Client: The target is a KOW domain-containing protein from Monoglobus: MTDLIESKLTVGDIVKSTAGRGSGRIYLVVKSLENGYVYISDGKTRKINNAKLKKNKHLVKLGNINDLDFLDAPGGTADAEIRKILKEV

The starting nanobody, numbered sequentially, is: QVQLVESGGGLVQAGGSLRLSCGASGTISNDNLMGWYRQASGKQRELVASIFGKTVTDYADSVKGRFTISRDNAKNTVYLQMNSLKPEDTAVYYCKAVIFEDEDPSVYWGQGTQVTVSS

In silico complex, binder last:
Amino acid sequence: MTDLIESKLTVGDIVKSTAGRGSGRIYLVVKSLENGYVYISDGKTRKINNAKLKKNKHLVKLGNINDLDFLDAPGGTADAEIRKILKEV
Amino acid sequence: QVQLVESGGGLVQAGGSLRLSCGASGTISNDNLMGWYRQASGKQRELVASIFGKTVTDYADSVKGRFTISRDNAKNTVYLQMNSLKPEDTAVYYCKAVIFEDEDPSVYWGQGTQVTVSS
């Protein structure tokens, strides 16, 4: 049984990193790739325009958000909304 | 080490309700990912609902709108309120805790409680 790692992460998932320098930090998935990788952002140290590439197996899904319209907004607005979402976690 | 004990399972008629409880020994904090999984006879264990912190939740599509996961920090207990139960909800329900103390998360499971929904 794969207890920790989701086989697929999607845009809008809230995740916790379990490996590397960002271990223990919480991020939002902002782009999903086919090969078991995603881009993650926290809207501050990794803004949406400089999202971090991360393997799915190094992430644990905590939950997800439904409204993703803000991801199409200008970068500063998108980053602010990411920060707001993650502050509540 | 954390020990998880489920309670509240039983036999209930379709359309009925049950509330499952998962009590944890030791220290459980808001930084834990808590969840309910279920396994029907002959099937793989599947996620039902999870909660991280106070408000970050996830639900299987098959239970959305009918089941609610919640947490009582003072009692170190996680609940699953199950409403509008259907025969297909029949399964053993397991509590799971994921503890993020350092880099490597630790995973703990309860022994399970049977839920049987008769038609």

Consultant: Every structure and outcome here comes from computation, and none from measurement.

Client: What about V56->F with K96->R? Binder V56 in CDR2 contacts target L62 and V89, while K96 in CDR3 hydrogen-bonds to the target's D3 backbone.

Consultant: This variant ranks about level with the start, which remains the incumbent. F56 keeps target V89 and trades L62 for I14, while R96 only grazes D3 and L4. Gains and losses may cancel.

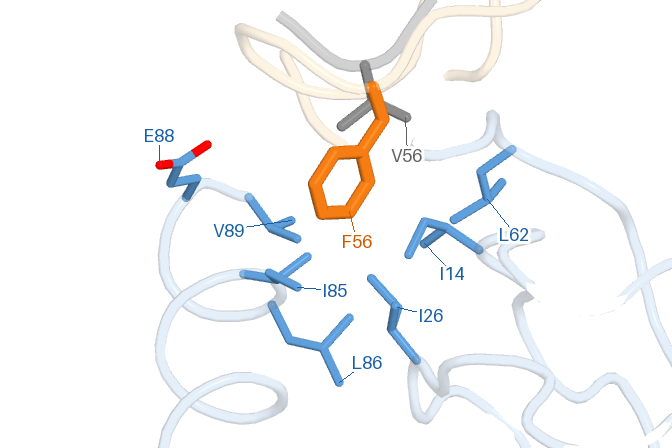
V56->F near target I14, L62 and V89, with the old side chain gray, the new one orange and target residues blue. In every panel, a dashed line is a polar contact in that particular model; the text goes by what most predictions agree on, which may be fewer bonds.

Client: Consider L33->F, S50->V, V98->S and F100->Q. L33 in CDR1 contacts target L62, which S50 in CDR2 grazes. In CDR3, V98 meets target L4, and F100 lies against K16, V60 and L62.

Consultant: The calculation strongly disfavors this variant and cannot place it reliably. Polar side chains at 98 and 100 probably sacrifice hydrophobic contact, though the substitutions cannot be judged separately.

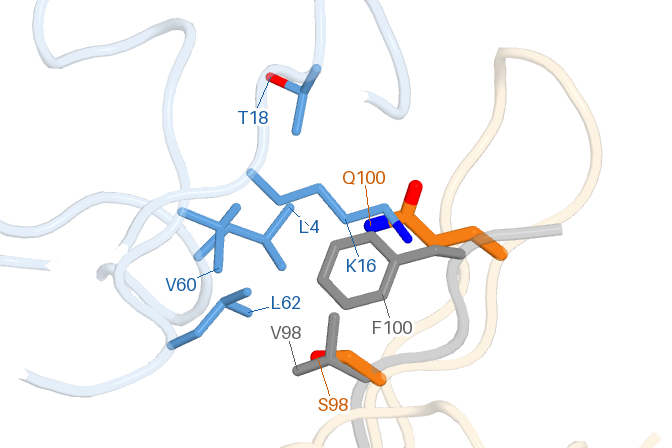
F100->Q and V98->S overlaid on the incumbent's pose, near target L4, K16, V60 and L62.

Client: How do F52->Y, V56->L, D58->N and D102->G fare? In CDR2, F52 contacts target I26, L62 and V89, V56 shares the latter pair, and D58 forms a salt bridge with K61. D102 in CDR3 has no steady partner.

Consultant: They are predicted to stabilize the complex, giving a new incumbent. Y52 keeps the ring's contacts and hydrogen-bonds to target K16, while L56 extends to I14 and G63. N58 gives up the salt bridge, G102 makes no steady contact, and framework W109 stops resting on target D3. Fuller hydrophobic coverage and the added hydrogen bond plausibly outweigh the losses.

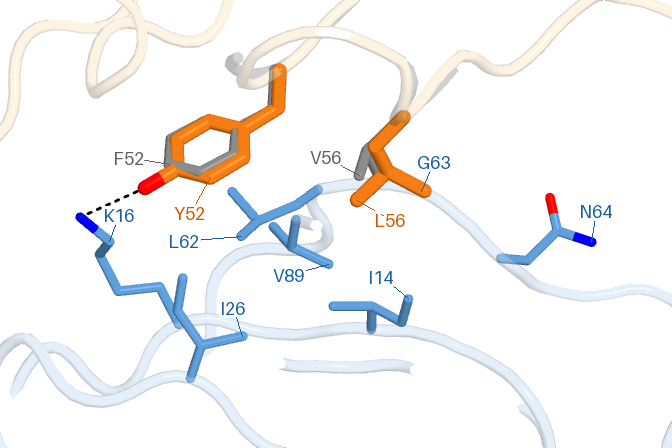
F52->Y and V56->L beside target I14, K16, I26, L62 and V89.

Client: And Y52->W with F100->Y? Both original rings contact target K16 and L62.

Consultant: This pair ranks far lower, with no dependable binding arrangement. Tryptophan is bulkier and lacks the hydroxyl for target K16, while Y100 brings a polar group toward a largely hydrophobic surface. Either could be responsible.

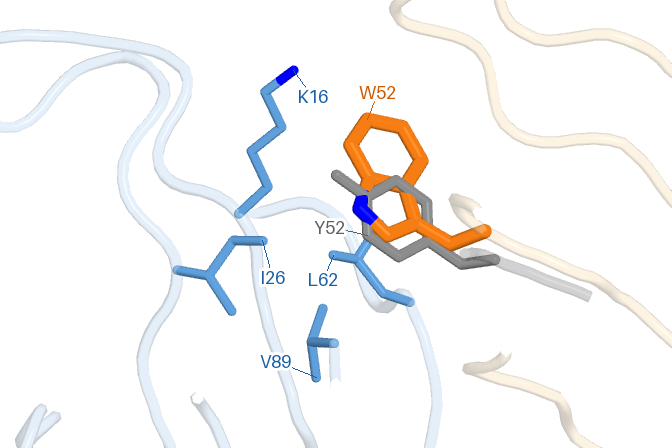
Y52->W near target K16, I26, L62 and V89.

Client: What happens with L33->H and I99->F? L33 rests against target L62, and I99 in CDR3 has no lasting target contact.

Consultant: The variant outperforms in silico and becomes the incumbent. H33 still touches target L62 and also hydrogen-bonds to its backbone, which leucine's side chain cannot do. Binder T55 and N58 gain hydrogen bonds to the target backbone at E88 and N64, respectively, although Y52 lies less closely against K16. Histidine may help seat CDR2, but an indirect contribution from F99, which has no steady partner, remains possible.

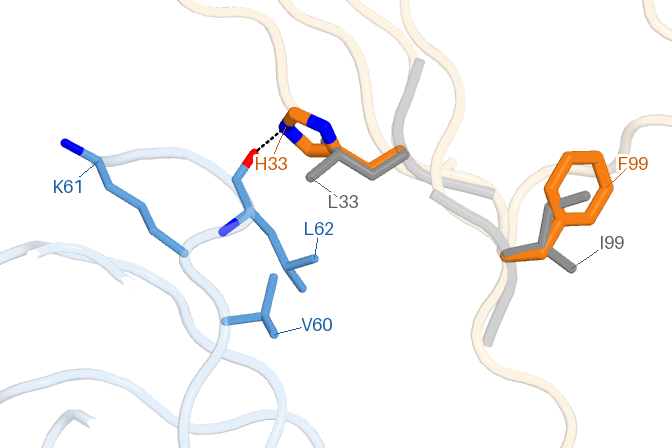
L33->H and I99->F, with target V60, K61 and L62.

Client: Take D31->F, Y52->P, L56->Y and F100->T. D31 in CDR1 forms a salt bridge with target K16, and the others cover the patch around L62.

Consultant: These are predicted to diminish binding sharply, and no reliable complex emerges. Removing the charge at 31 and the rings at 52 and 100 likely strips away both polar and hydrophobic support.

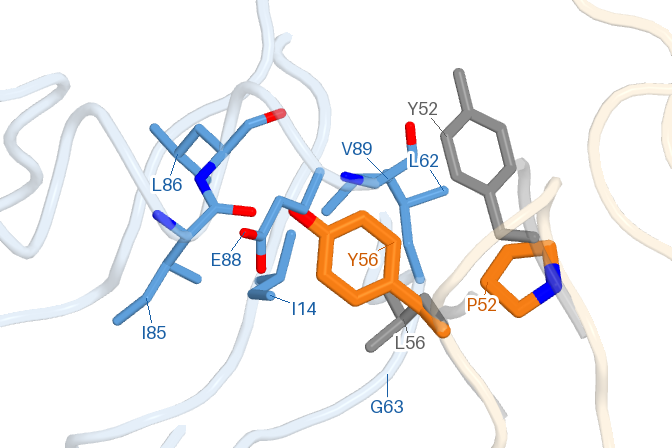
L56->Y and Y52->P overlaid on the incumbent's pose, near target I14, L62 and V89.

Client: What of S50->A, Y52->R, L56->F and P105->V? S50 brushes target L62, Y52 bonds to K16, L56 spans I14, L62, G63 and V89, and P105 in CDR3 contacts L4 and T18.

Consultant: The variant underperforms badly in silico, and its position is uncertain. Arginine would put a positive charge beside target K16 and hydrophobic I26, a plausible cause that is not isolated here.

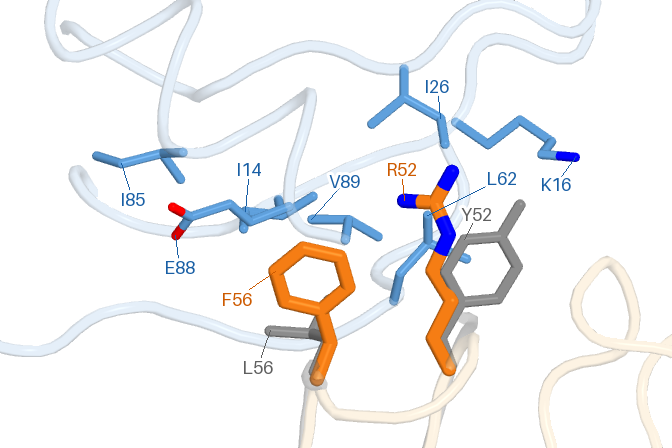
Y52->R and L56->F overlaid on the incumbent's pose, near target I14, K16, I26 and L62.

Client: Suppose we take T55->F, N58->D, E101->D and P105->I. In CDR2, T55 and N58 bond to the target backbone at E88 and N64. E101 in CDR3 lacks a steady partner, and P105 touches target L4 and T18.

Consultant: That ranks much lower. F55 loses steady contact, and D58 exchanges its bonds to target N64 for a salt bridge with K61. I105 retains only T18, and D101 has no partner. Binder G102 and E103 gain hydrogen bonds to target S23 and G20, respectively, but these apparently cannot offset the lost CDR2 bonds.

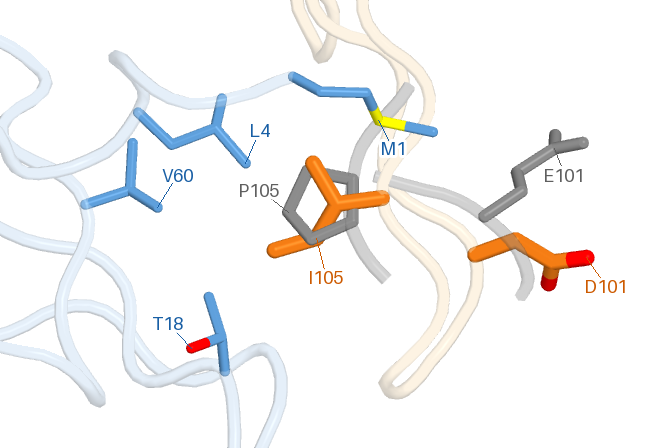
P105->I and E101->D, with target M1, L4, T18 and V60.

Client: How about D31->F with H33->L? D31 pairs with target K16, and H33 bonds to the L62 backbone.

Consultant: The pair is predicted to destabilize the complex severely, leaving no trustworthy pose. Neither replacement can make those polar interactions. Since earlier designs dock with L33, suspicion falls more on losing D31.

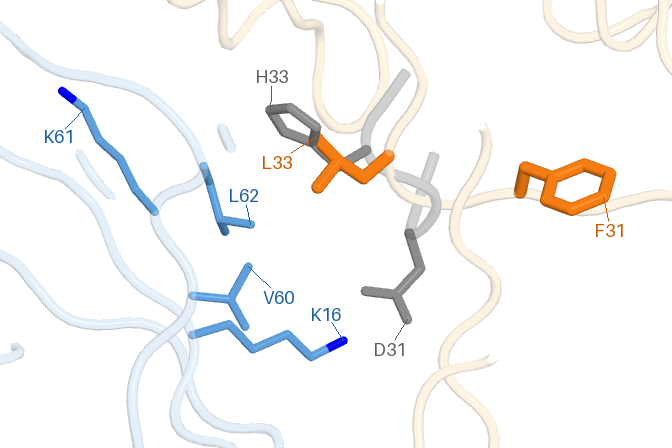
H33->L and D31->F near target K16, V60, K61 and L62.

Client: Consider D31->S, Y52->F, L56->I and N58->V. D31 and Y52 both engage target K16, L56 covers the I14 patch, and N58 bonds to N64.

Consultant: The calculation heavily disfavors them and settles on no clear arrangement. The starting design accommodates F52, so the trouble may be cumulative: the charge and hydroxyl facing target K16 disappear along with the amide facing N64.

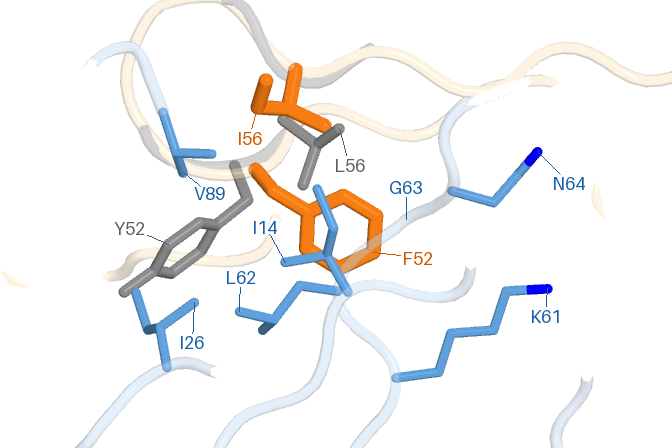
L56->I and Y52->F overlaid on the incumbent's pose, near target I14, I26, L62 and V89.

Client: What follows from Y52->Q and P105->V? Y52 bonds to target K16 and lies against I26, L62 and V89, while P105 meets L4 and T18.

Consultant: The variant ranks far below the incumbent and cannot be positioned with confidence. Glutamine can hydrogen-bond but offers no broad hydrophobic face, so the missing ring is a reasonable suspect, though V105 could contribute.

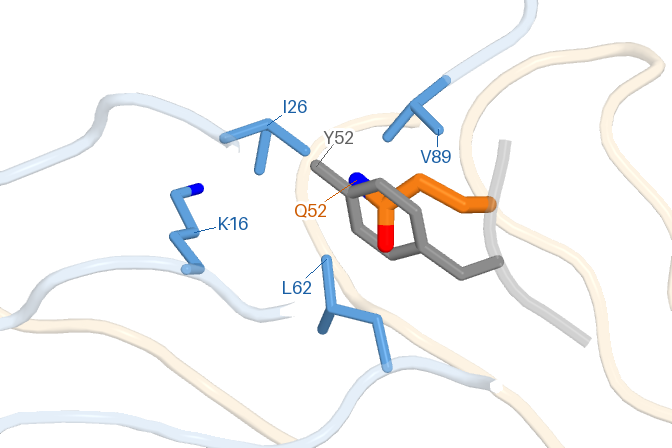
Y52->Q beside target K16, I26, L62 and V89.

Client: And G53->N, T55->V, V98->I and V107->A? G53 in CDR2 skims target V89, T55 bonds to the E88 backbone, and V98 and V107 in CDR3 touch L4.

Consultant: This variant underperforms in silico. N53 gains a hydrogen bond to the target's V89 backbone, and I98 and A107 still reach L4. V55 touches target E88 but loses the hydrogen bond. That loss may matter, although the contacts do not clearly explain the result.

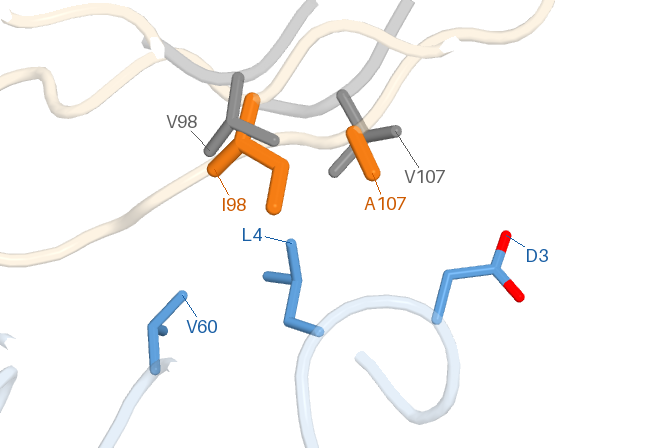
V107->A and V98->I near target D3, L4 and V60.

Client: What about L56->I with F100->E? L56 contacts target I14, L62, G63 and V89, and F100 contacts K16, V60 and L62.

Consultant: They are predicted to diminish binding greatly, with no credible pose. Glutamate might pair with target K16, but placing a charge against V60 and L62 is probably costly. Isoleucine's branching nearer the backbone may also fit poorly.

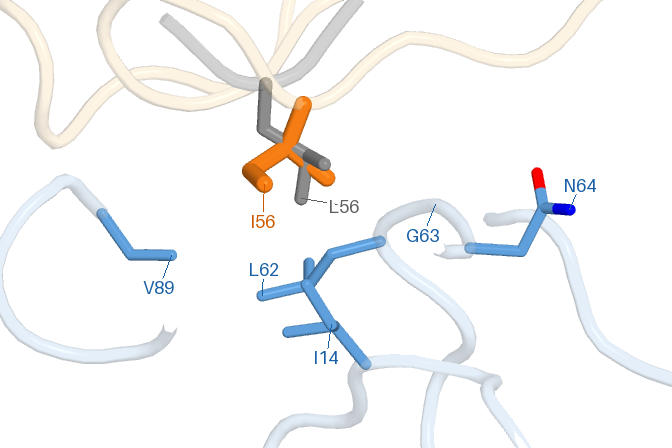
L56->I beside target I14, L62, G63 and V89.

Client: How do E101->D and P105->V compare? E101 has no steady target contact, and P105 rests on target L4 and T18.

Consultant: The pair is predicted to boost binding and is the new incumbent. V105 keeps only target T18, and D101 remains unpartnered. However, the binder's G102 backbone now bonds to target S23, and E103 lies against T18 and A19, suggesting that CDR3 settles differently. A similar shift accompanies D101 with I105, but here the CDR2 bonds survive. This result also points toward position 52, or the other accompanying changes, in the earlier V105 variants.

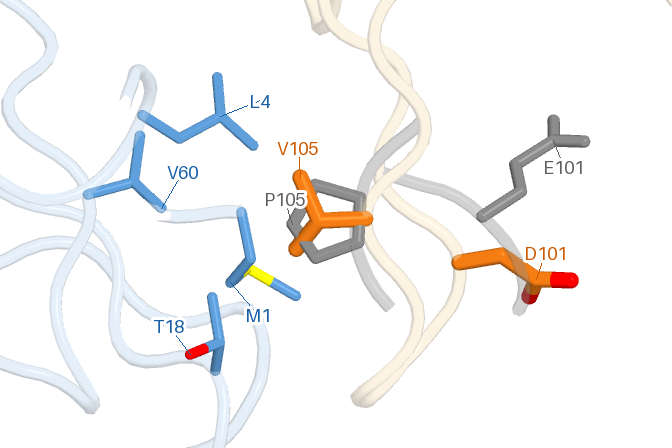
P105->V and E101->D, with target M1, L4, T18 and V60.

Client: Take T55->L, L56->F, E103->A and V105->I. T55 bonds to target E88, and L56 covers the I14 patch. E103 touches target T18 and A19 and bonds to the G20 backbone, while V105 meets T18.

Consultant: This variant is strongly disfavored by the calculation, and its placement is unresolved. Losing hydrogen-bonding side chains in both CDR2 and CDR3 could loosen both edges of the interface.

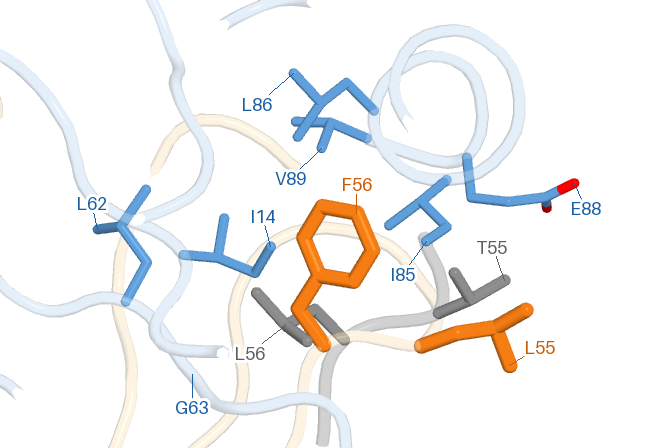
L56->F and T55->L near target I14, L62, E88 and V89.

Client: What of L56->F, N58->H, F100->L and E103->H? L56 and F100 contact target L62, while N58 and E103 bond to N64 and G20.

Consultant: They are predicted to destabilize the complex greatly, and no convincing pose results. Leucine may cover too little at 100, and the histidines may miss the original hydrogen bonds. F56 appears in an earlier variant that holds level, so it cannot simply be blamed.

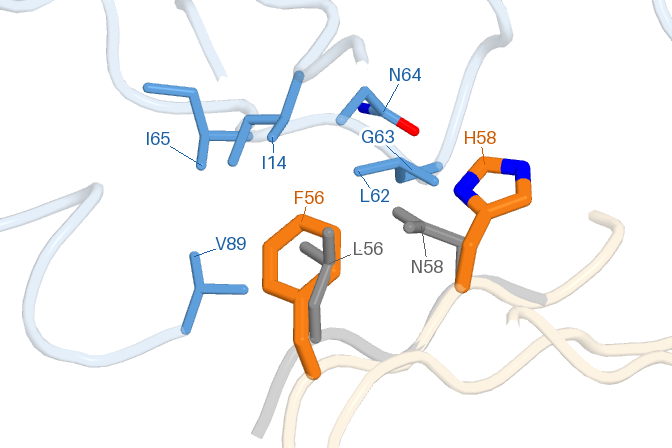
L56->F and N58->H overlaid on the incumbent's pose, near target I14, L62, G63 and N64.

Client: And H33->L with V105->P? H33 bonds to the target's L62 backbone, and V105 contacts T18.

Consultant: The variant ranks lower. P105 reaches target M1, L4 and T18, and Y52 lies against K16 again. L33 touches target L62 without the hydrogen bond, and binder T55 and N58 lose their bonds to the target backbone. Because F99 is still present, this supports the inference that H33 helps seat CDR2.

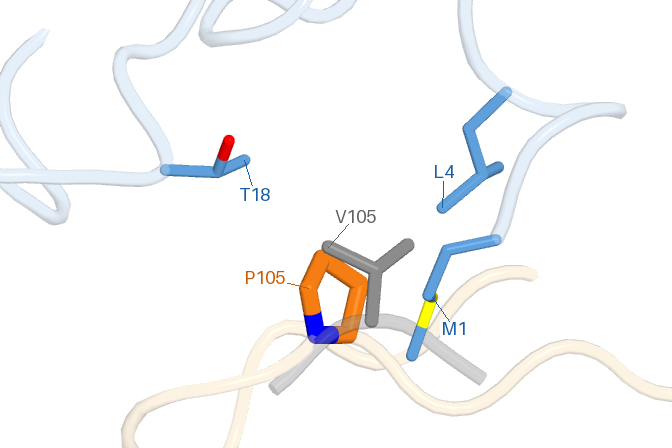
V105->P beside target M1, L4 and T18.

Client: Which design is best overall?

Consultant: The one carrying L33->H, F52->Y, V56->L, D58->N, I99->F, E101->D, D102->G and P105->V. It ranks far higher than the start, with a moderately confident predicted interface.

Its sequence is: QVQLVESGGGLVQAGGSLRLSCGASGTISNDNHMGWYRQASGKQRELVASIYGKTLTNYADSVKGRFTISRDNAKNTVYLQMNSLKPEDTAVYYCKAVFFDGEDVSVYWGQGTQVTVSS

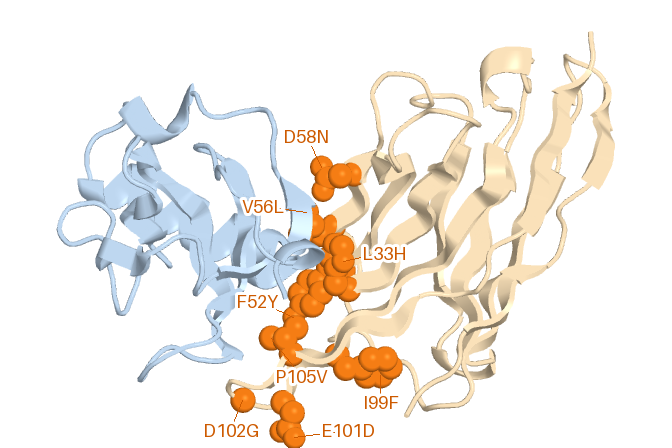
The final complex, with the target pale blue, the binder pale orange and side chains that differ from the start as orange spheres.

Client: What does this target want from a binder?

Consultant: The predictions favor hydrophobic coverage of target I14, I26, V60, L62 and V89, supplied by tyrosine at binder position 52, leucine at 56 and phenylalanine at 100. Around that core they favor polar partners: D31 and the Y52 hydroxyl for target K16, and H33, T55 and N58 for the target backbone at L62, E88 and N64. In CDR3, the favored combination of D101, G102, E103 and V105 brings the loop against target T18, A19, G20 and S23.

They disfavor variants that remove the ring at 52, enlarge it to tryptophan, replace F100, or exchange the polar contacts for hydrophobic bulk. A salt bridge to target K61 appears dispensable. Since every variant combines substitutions, these preferences are firmer for the pattern than for any single residue.